A binder for this site on a bacterial uracil-DNA glycosylase-like domain-containing protein faces a mixed surface, where leucine, methionine and tyrosine side chains lie among acidic and basic ones. Covering nonpolar groups is generally favorable, but covering polar groups strips away their water and calls for new partners.

The target sequence is: MLYAKVSVLLGHLEISFAMKSYLSLLSEVRACTLCKPHLSLGPRPVLQLHPQAKILIAGQAPGKKVHESGVPFDDASGNRLREWLGVTREVFYDPEQIAILPMGFCFPGSGKSGDLPPRPECAPAWRNQLLQQLGNLEITLVIGQYAQAYHLADAGLSVTERVKSWRTYWPDMVPLPHPSPRNNLWLRRNPWFETEVLPPLRQRISAILAR

The starting design, a 94-residue minibinder, is: DERRRFRREIFEFEREFRREPPREGQKDRFVKIVDRFVGSKFSESLVFRLFNIFRDQDLLRFVEAVLRDRSIRLSEDQREFLRALRDIIRELLR

Modelled complex:
Amino acid sequence: MLYAKVSVLLGHLEISFAMKSYLSLLSEVRACTLCKPHLSLGPRPVLQLHPQAKILIAGQAPGKKVHESGVPFDDASGNRLREWLGVTREVFYDPEQIAILPMGFCFPGSGKSGDLPPRPECAPAWRNQLLQQLGNLEITLVIGQYAQAYHLADAGLSVTERVKSWRTYWPDMVPLPHPSPRNNLWLRRNPWFETEVLPPLRQRISAILAR
Amino acid sequence: DERRRFRREIFEFEREFRREPPREGQKDRFVKIVDRFVGSKFSESLVFRLFNIFRDQDLLRFVEAVLRDRSIRLSEDQREFLRALRDIIRELLR
Repeated sequence: MLYAKVSVLLGHLEISFAMKSYLSLLSEVRACTLCKPHLSLGPRPVLQLHPQAKILIAGQAPGKKVHESGVPFDDASGNRLREWLGVTREVFYDPEQIAILPMGFCFPGSGKSGDLPPRPECAPAWRNQLLQQLGNLEITLVIGQYAQAYHLADAGLSVTERVKSWRTYWPDMVPLPHPSPRNNLWLRRNPWFETEVLPPLRQRISAILAR
Repeated sequence: DERRRFRREIFEFEREFRREPPREGQKDRFVKIVDRFVGSKFSESLVFRLFNIFRDQDLLRFVEAVLRDRSIRLSEDQREFLRALRDIIRELLR
């Protein structure tokens, strides 16, 4: 890949071929309508990506509030996730530090007991190409059953089994339960998560972000 | 330091524009963020952040509106940056 010279201090902007290729991919993803027939509120891909990101949040899919705002994790789940990671909103939304790639980029709609699963078409269409742009990752946070099935390649394990065995995936991957308030019962039943998993996770996140 | 300052200033800019559709009255705010970082080591980072905030078509319309607004004083550096950004977006949308 050829790199063009970045424009100098006087306001000239020459975009490298790598940056141009990356922006083109991002534009294609954001224009995606592959799942339109299945999306009650229409396609609106929500993600955060930059080649320099050190942390990947592998999430499930946007909820309705996120669909409406276009801002990933701008909801109660996001508040809890940022608390778990020990990061401010300023840091969380810095794409040069944190990438956010849900398994499905669009709000999938609501079912009887919550949001529908992420659209199964999304990851095969885009995920490998996007992950190839992330050459600087130091840790991947693998949130919920769908992201865990994709990223961990360990068939047959529950979310609880994976999170309890977090040391097996450490330090490069950390399986997490979904931070939604709908998951409060799980958190109450598994207090070891907050006492055993979160402290070393916060410490590693802090160390990555300090560099 | 410079990186923390860039992060803070662009985050506040993003909140303003993501929470509401871009309006005519927000052109001065956009010019200020460009002025703050044009010609700095954060110029490329600014471009990436703008593409994170805006859909390509919305960003193009906004940049074009700023460039044609005669009430907005643009330095030569600011004008050159905005023209380059406009041309990049036009190419991506082709």

All structures and outcomes here are computed predictions, not laboratory measurements. At the start, binder helix 1 lies against the target around Glu90 and Asp94, while helices 3 and 5 cover the region around target Leu13 and Leu23. Each trial alters the running best and is compared with it.

The first trial changes binder Leu92 to Val in helix 5, and predicted binding is stronger. Leucine rests against target Leu23 and Ser24; valine keeps the Leu23 contact and forms a backbone hydrogen bond to Ser24. The shorter side chain may let the binder settle closer, since its Glu44 and Val47 now reach target Ile15. Val92 is carried forward.

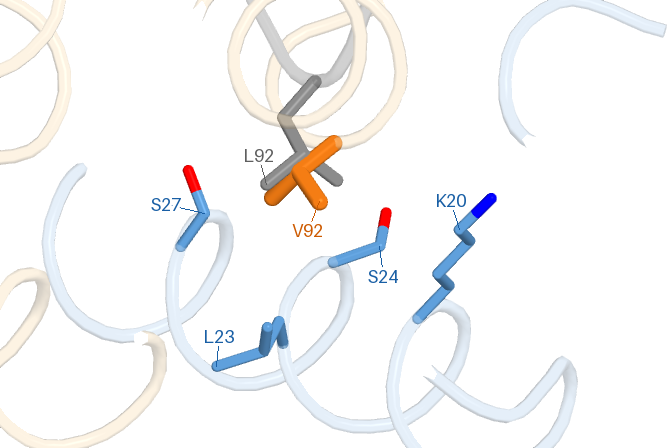
Binder Leu92 (old side chain, gray) to Val (new, orange), with target Lys20, Leu23, Ser24 and Ser27 in blue. Here and below, any dashes link polar atoms that lie close in one sampled model; only those that persist from model to model count as bonds in the text.

Changing binder Phe11 to Lys, Gly39 to Leu and Leu93 to Tyr together is predicted to be very harmful. Phe11 in helix 1 normally lies against target Arg89, Glu90 and Tyr93, whereas the other two only graze the target. Losing the ring is a plausible cause, but the variant cannot be placed reliably, and no change is tested alone.

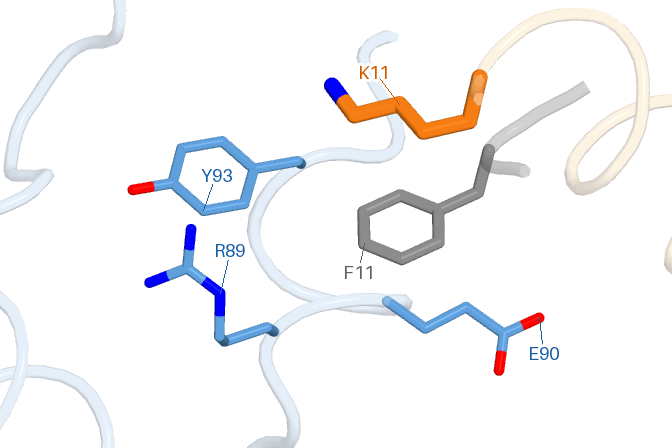
Binder Phe11 to Lys, with target Arg89, Glu90 and Tyr93.

With binder Arg7 to Asn in helix 1, predicted affinity falls. Arginine lies along target Glu90 and Val91 and forms a salt bridge with Asp94. Asparagine reaches only Asp94, through a hydrogen bond, so the loss of length and charge probably costs this design something.

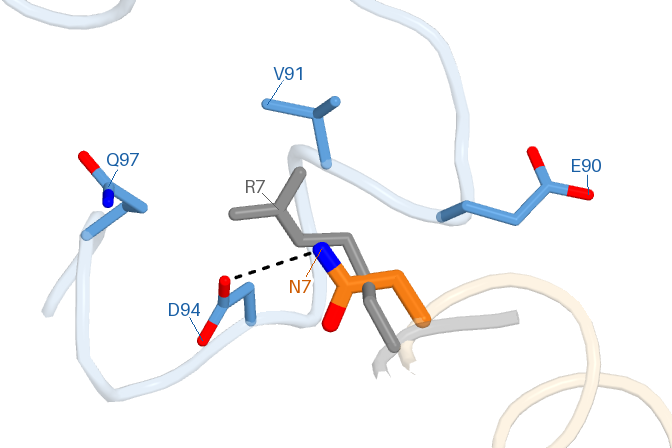
Binder Arg7 to Asn, with target Glu90, Val91 and Asp94.

Binder Asn52 to Asp, in helix 3, is predicted to be harmless but no improvement. Its hydrogen bond to target Arg30 becomes a salt bridge. An exposed ion pair often gains little because both charges must give up water, which may apply here. The running best keeps Asn52.

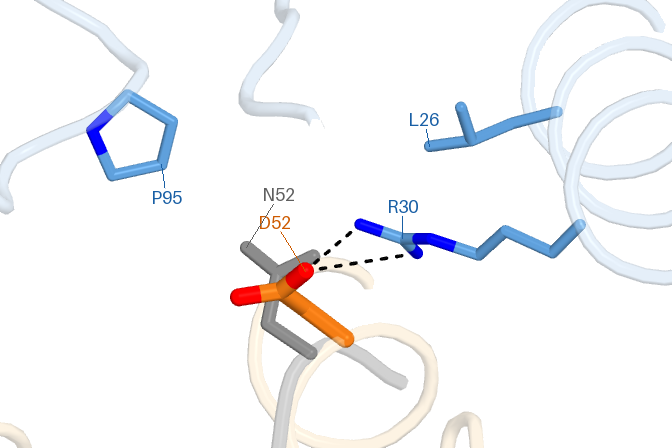
Binder Asn52 to Asp, with target Leu26, Arg30 and Pro95.

The next trial changes binder Glu44 to Arg in helix 3, and the modelled interaction gets weaker. Glutamate touches target Ile15 and Met19 and hydrogen-bonds to Ser16, including its backbone. Arginine lies against target Leu13 and Glu14 instead, apparently a poorer fit to this loop.

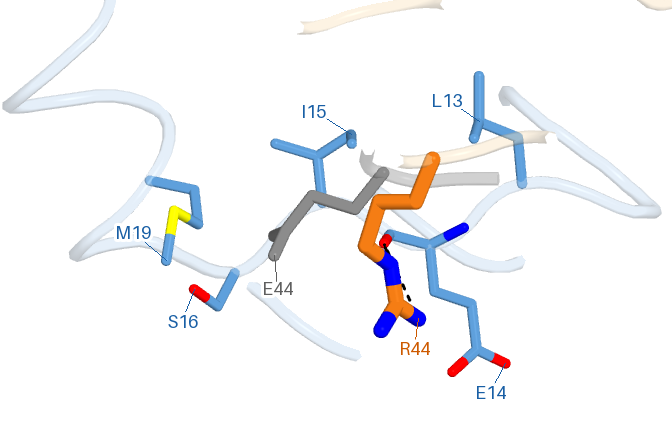
Binder Glu44 to Arg, with target Leu13, Glu14, Ile15, Ser16 and Met19.

For binder Val92 to Phe, the predicted effect is negative. The ring reaches target Lys20 as well as Leu23, but the binder shifts and the hydrogen bond to target Ser24 disappears. Valine outperforms both leucine and phenylalanine, which suggests limited room here.

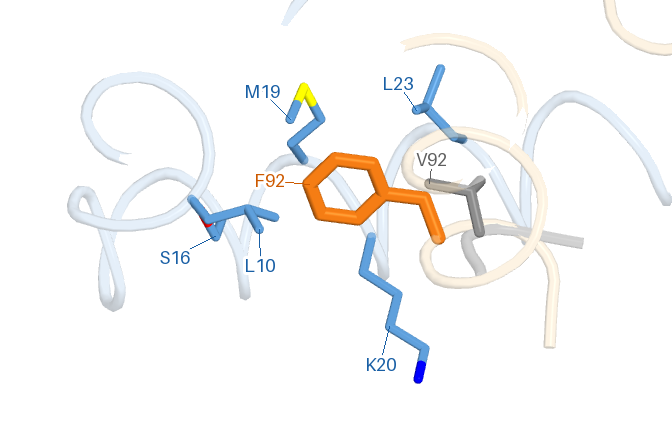
Binder Val92 to Phe, with the old binder overlaid on the new pose, near target Met19, Lys20 and Leu23.

Binder Arg7 to Met makes predicted binding much weaker. Methionine still touches target Asp94 but offers it neither a charge nor a hydrogen bond, and a new salt bridge from binder Arg3 to Asp94 does not rescue the design. Since asparagine costs less, a polar partner at position 7 seems to matter.

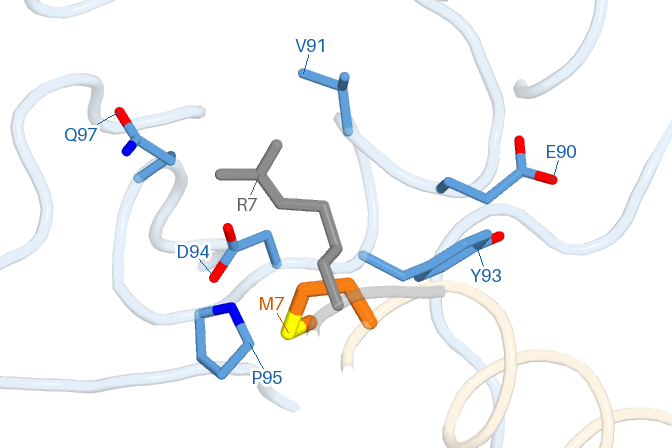
Binder Arg7 to Met, with target Glu90, Val91 and Asp94.

Predicted affinity after changing binder Phe48 to Leu, in helix 3, falls sharply. The ring sits among target Tyr22, Leu23, Leu26, Leu49, His50 and Pro95. Leucine reaches only Met19, Leu23 and His50 on the target, and the binder moves. Being nonpolar is apparently not enough: this patch seems to need a broad side chain.

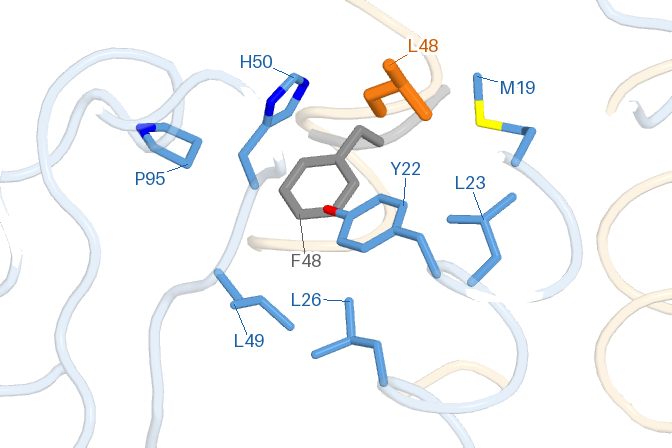
Binder Phe48 to Leu, with target Tyr22, Leu23, Leu26, His50 and Pro95.

Combining binder Arg8 to Asn, Phe11 to Glu and Glu91 to Gly has a strongly negative predicted effect. Position 8 stays marginal. Glu11 forms a salt bridge with target Arg89 but lacks the ring's contact with Tyr93, while Gly91 gives up a salt bridge to target Lys20 and may loosen helix 5. The blame cannot be divided among them.

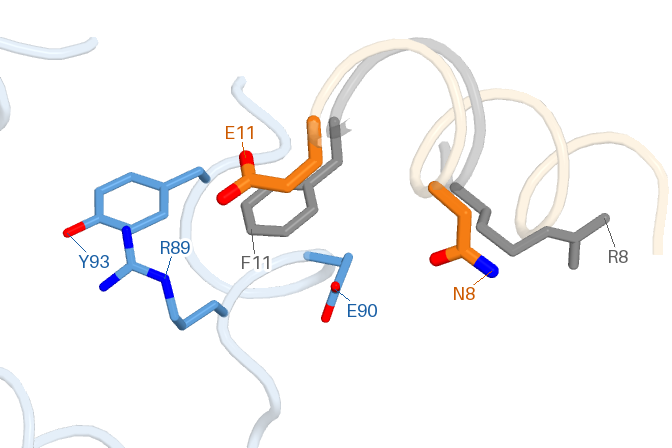
Binder Phe11 to Glu and Arg8 to Asn, with target Arg89, Glu90 and Tyr93.

With binder Arg19 to Asp, Leu85 to Met and Glu91 to Arg, the modelled interaction gets much weaker. Asp19, in a loop, gains contact with target Ser69, but Met85 loses leucine's hold on target Leu13. Arg91 puts a positive charge beside target Lys20, and turning attraction into repulsion plausibly contributes.

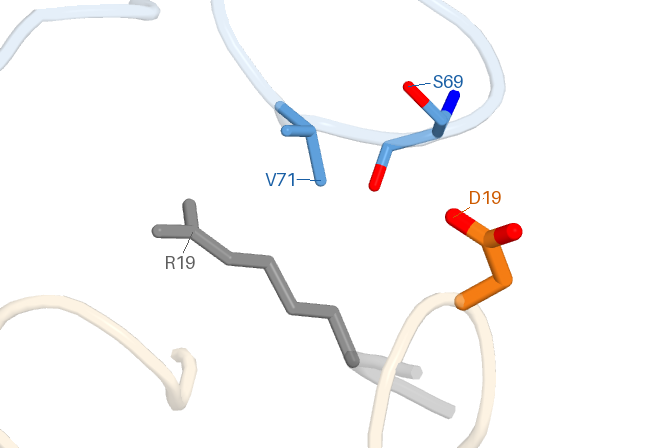
Binder Arg19 to Asp, with the old binder overlaid on the new pose, near target Ser69 and Val71.

Binder Asp56 to Ser, in helix 4, is predicted to be helpful. Both residues hydrogen-bond to target Ser27, so the local contact does not explain the gain. The binder repositions, bringing its Asn52 to target Pro95 and the backbone of Leu49, which may be the benefit. Ser56 joins the running best.

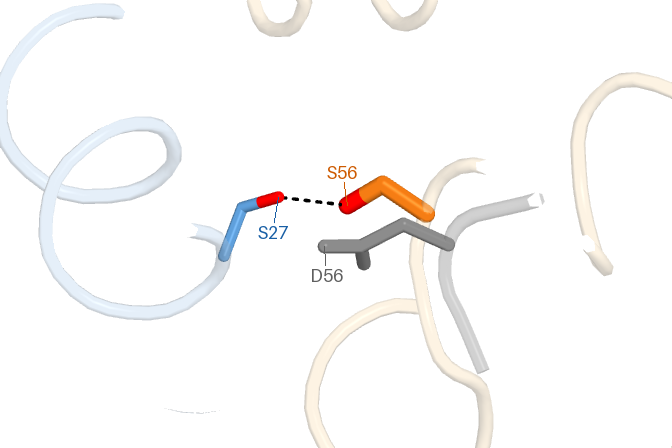
Binder Asp56 to Ser, with target Ser27.

On changing binder Glu80 to Trp in helix 5, predicted affinity rises. A hydrogen bond to target His12 gives way to contact with Leu13, a nonpolar surface that probably suits the large indole ring. Elsewhere, binder Arg3 pairs with target Asp94, and binder Asn52 hydrogen-bonds to target Tyr22. Trp80 is kept.

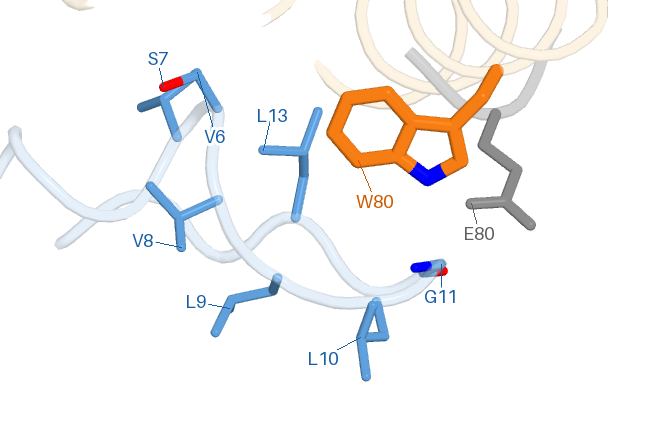
Binder Glu80 to Trp, with target Leu10, Gly11 and Leu13.

Binder Arg7 to Asn, Glu14 to Asp and Arg18 to Ala come together, and the predicted effect is positive. Asn7 trades the salt bridge with target Asp94 for a hydrogen bond and touches target Glu90. Positions 14 and 18 make little contact before or after, while binder Glu20 gains a salt bridge to target Arg44. Asn7 alone was unfavorable earlier, so its companions or the altered running best may account for the difference. All three changes are carried forward.

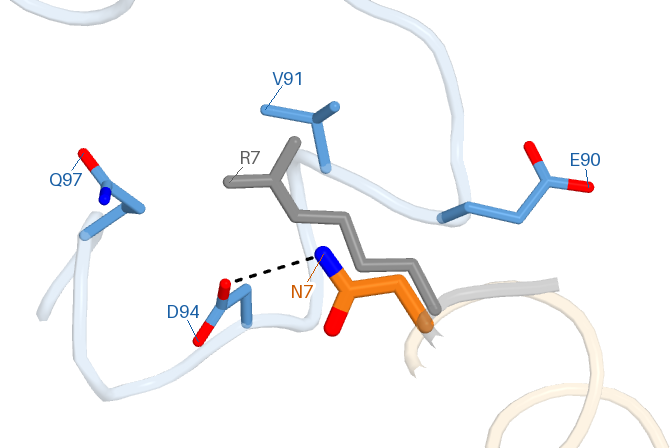
Binder Arg7 to Asn, with target Glu90, Val91, Asp94 and Gln97.

After binder Phe11 to Lys, Arg19 to Asp and Asn52 to Tyr, predicted binding is far weaker. No dependable arrangement emerges, so only the old contacts offer clues. The changes put at risk the packing of Phe11, the contacts of Arg19 with target Arg44 and Val71, and the hydrogen bonds of Asn52 to target Tyr22 and Leu49.

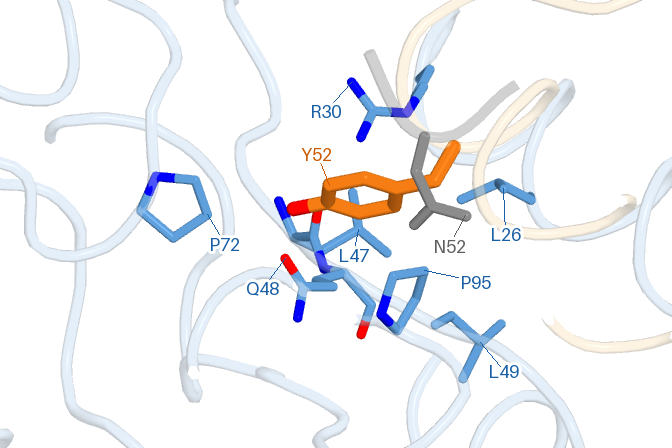
Binder Asn52 to Tyr, overlaid on the earlier design's pose, with target Leu26, Arg30, Leu49 and Pro95.

The set of binder Asn7 to Ile, Gly39 to Phe and Arg55 to Glu is predicted to be severely harmful. Isoleucine's side chain cannot replace the hydrogen bond to target Asp94. Gly39 and Arg55 lie in loops with little or no target contact, though replacing glycine could strain a turn. The variant's placement is too uncertain to settle the cause.

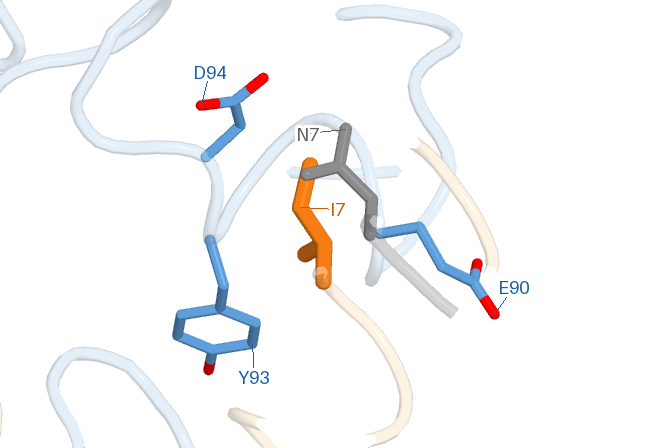
Binder Asn7 to Ile, with target Glu90, Tyr93 and Asp94.

Changing binder Ile88 to Ala in helix 5 weakens the modelled interaction. Isoleucine rests on target Leu13 and Ile15, and alanine appears too short to reach them. Binder Phe48 also loses contact with target Leu23, and the running best keeps Ile88.

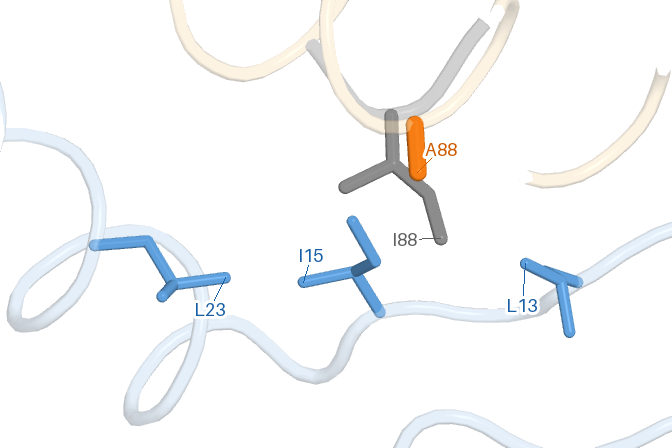
Binder Ile88 to Ala, with target Leu13, Ile15 and Leu23.

The overall best design carries Arg7 to Asn, Glu14 to Asp, Arg18 to Ala, Asp56 to Ser, Glu80 to Trp and Leu92 to Val. Its predicted binding is much stronger than that of the start, and its interface is modelled with confidence.

Its sequence is: DERRRFNREIFEFDREFAREPPREGQKDRFVKIVDRFVGSKFSESLVFRLFNIFRSQDLLRFVEAVLRDRSIRLSEDQRWFLRALRDIIREVLR

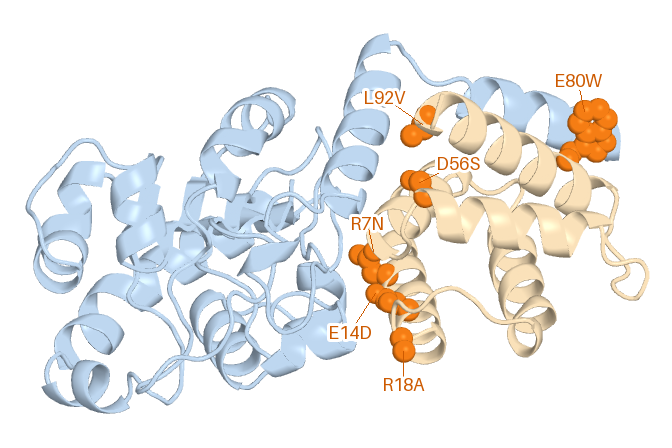
The final complex, with the target in pale blue, the binder in pale orange and side chains that differ from the start as orange spheres.

The predictions favor a binder with well-fitted nonpolar side chains: an aromatic ring at position 48 against target Tyr22, Leu23 and His50, isoleucine at 88 against target Leu13 and Ile15, and a compact valine at 92. Tryptophan is favored over glutamate at 80, although its contact with target Leu13 is not a steady feature of the final interface. Binder Phe11 against target Tyr93 and binder Glu91 opposite target Lys20 also look worth keeping, though both are changed only in combinations.

Among the binder's polar positions, the predictions favor a hydrogen-bond donor at 7 for target Asp94, serine at 56 for target Ser27, and a small polar residue at 52 near target Arg30. They argue against shrinking binder positions 48 or 88, enlarging 92, making 7 nonpolar, or placing arginine at 44 or, less certainly, at 91.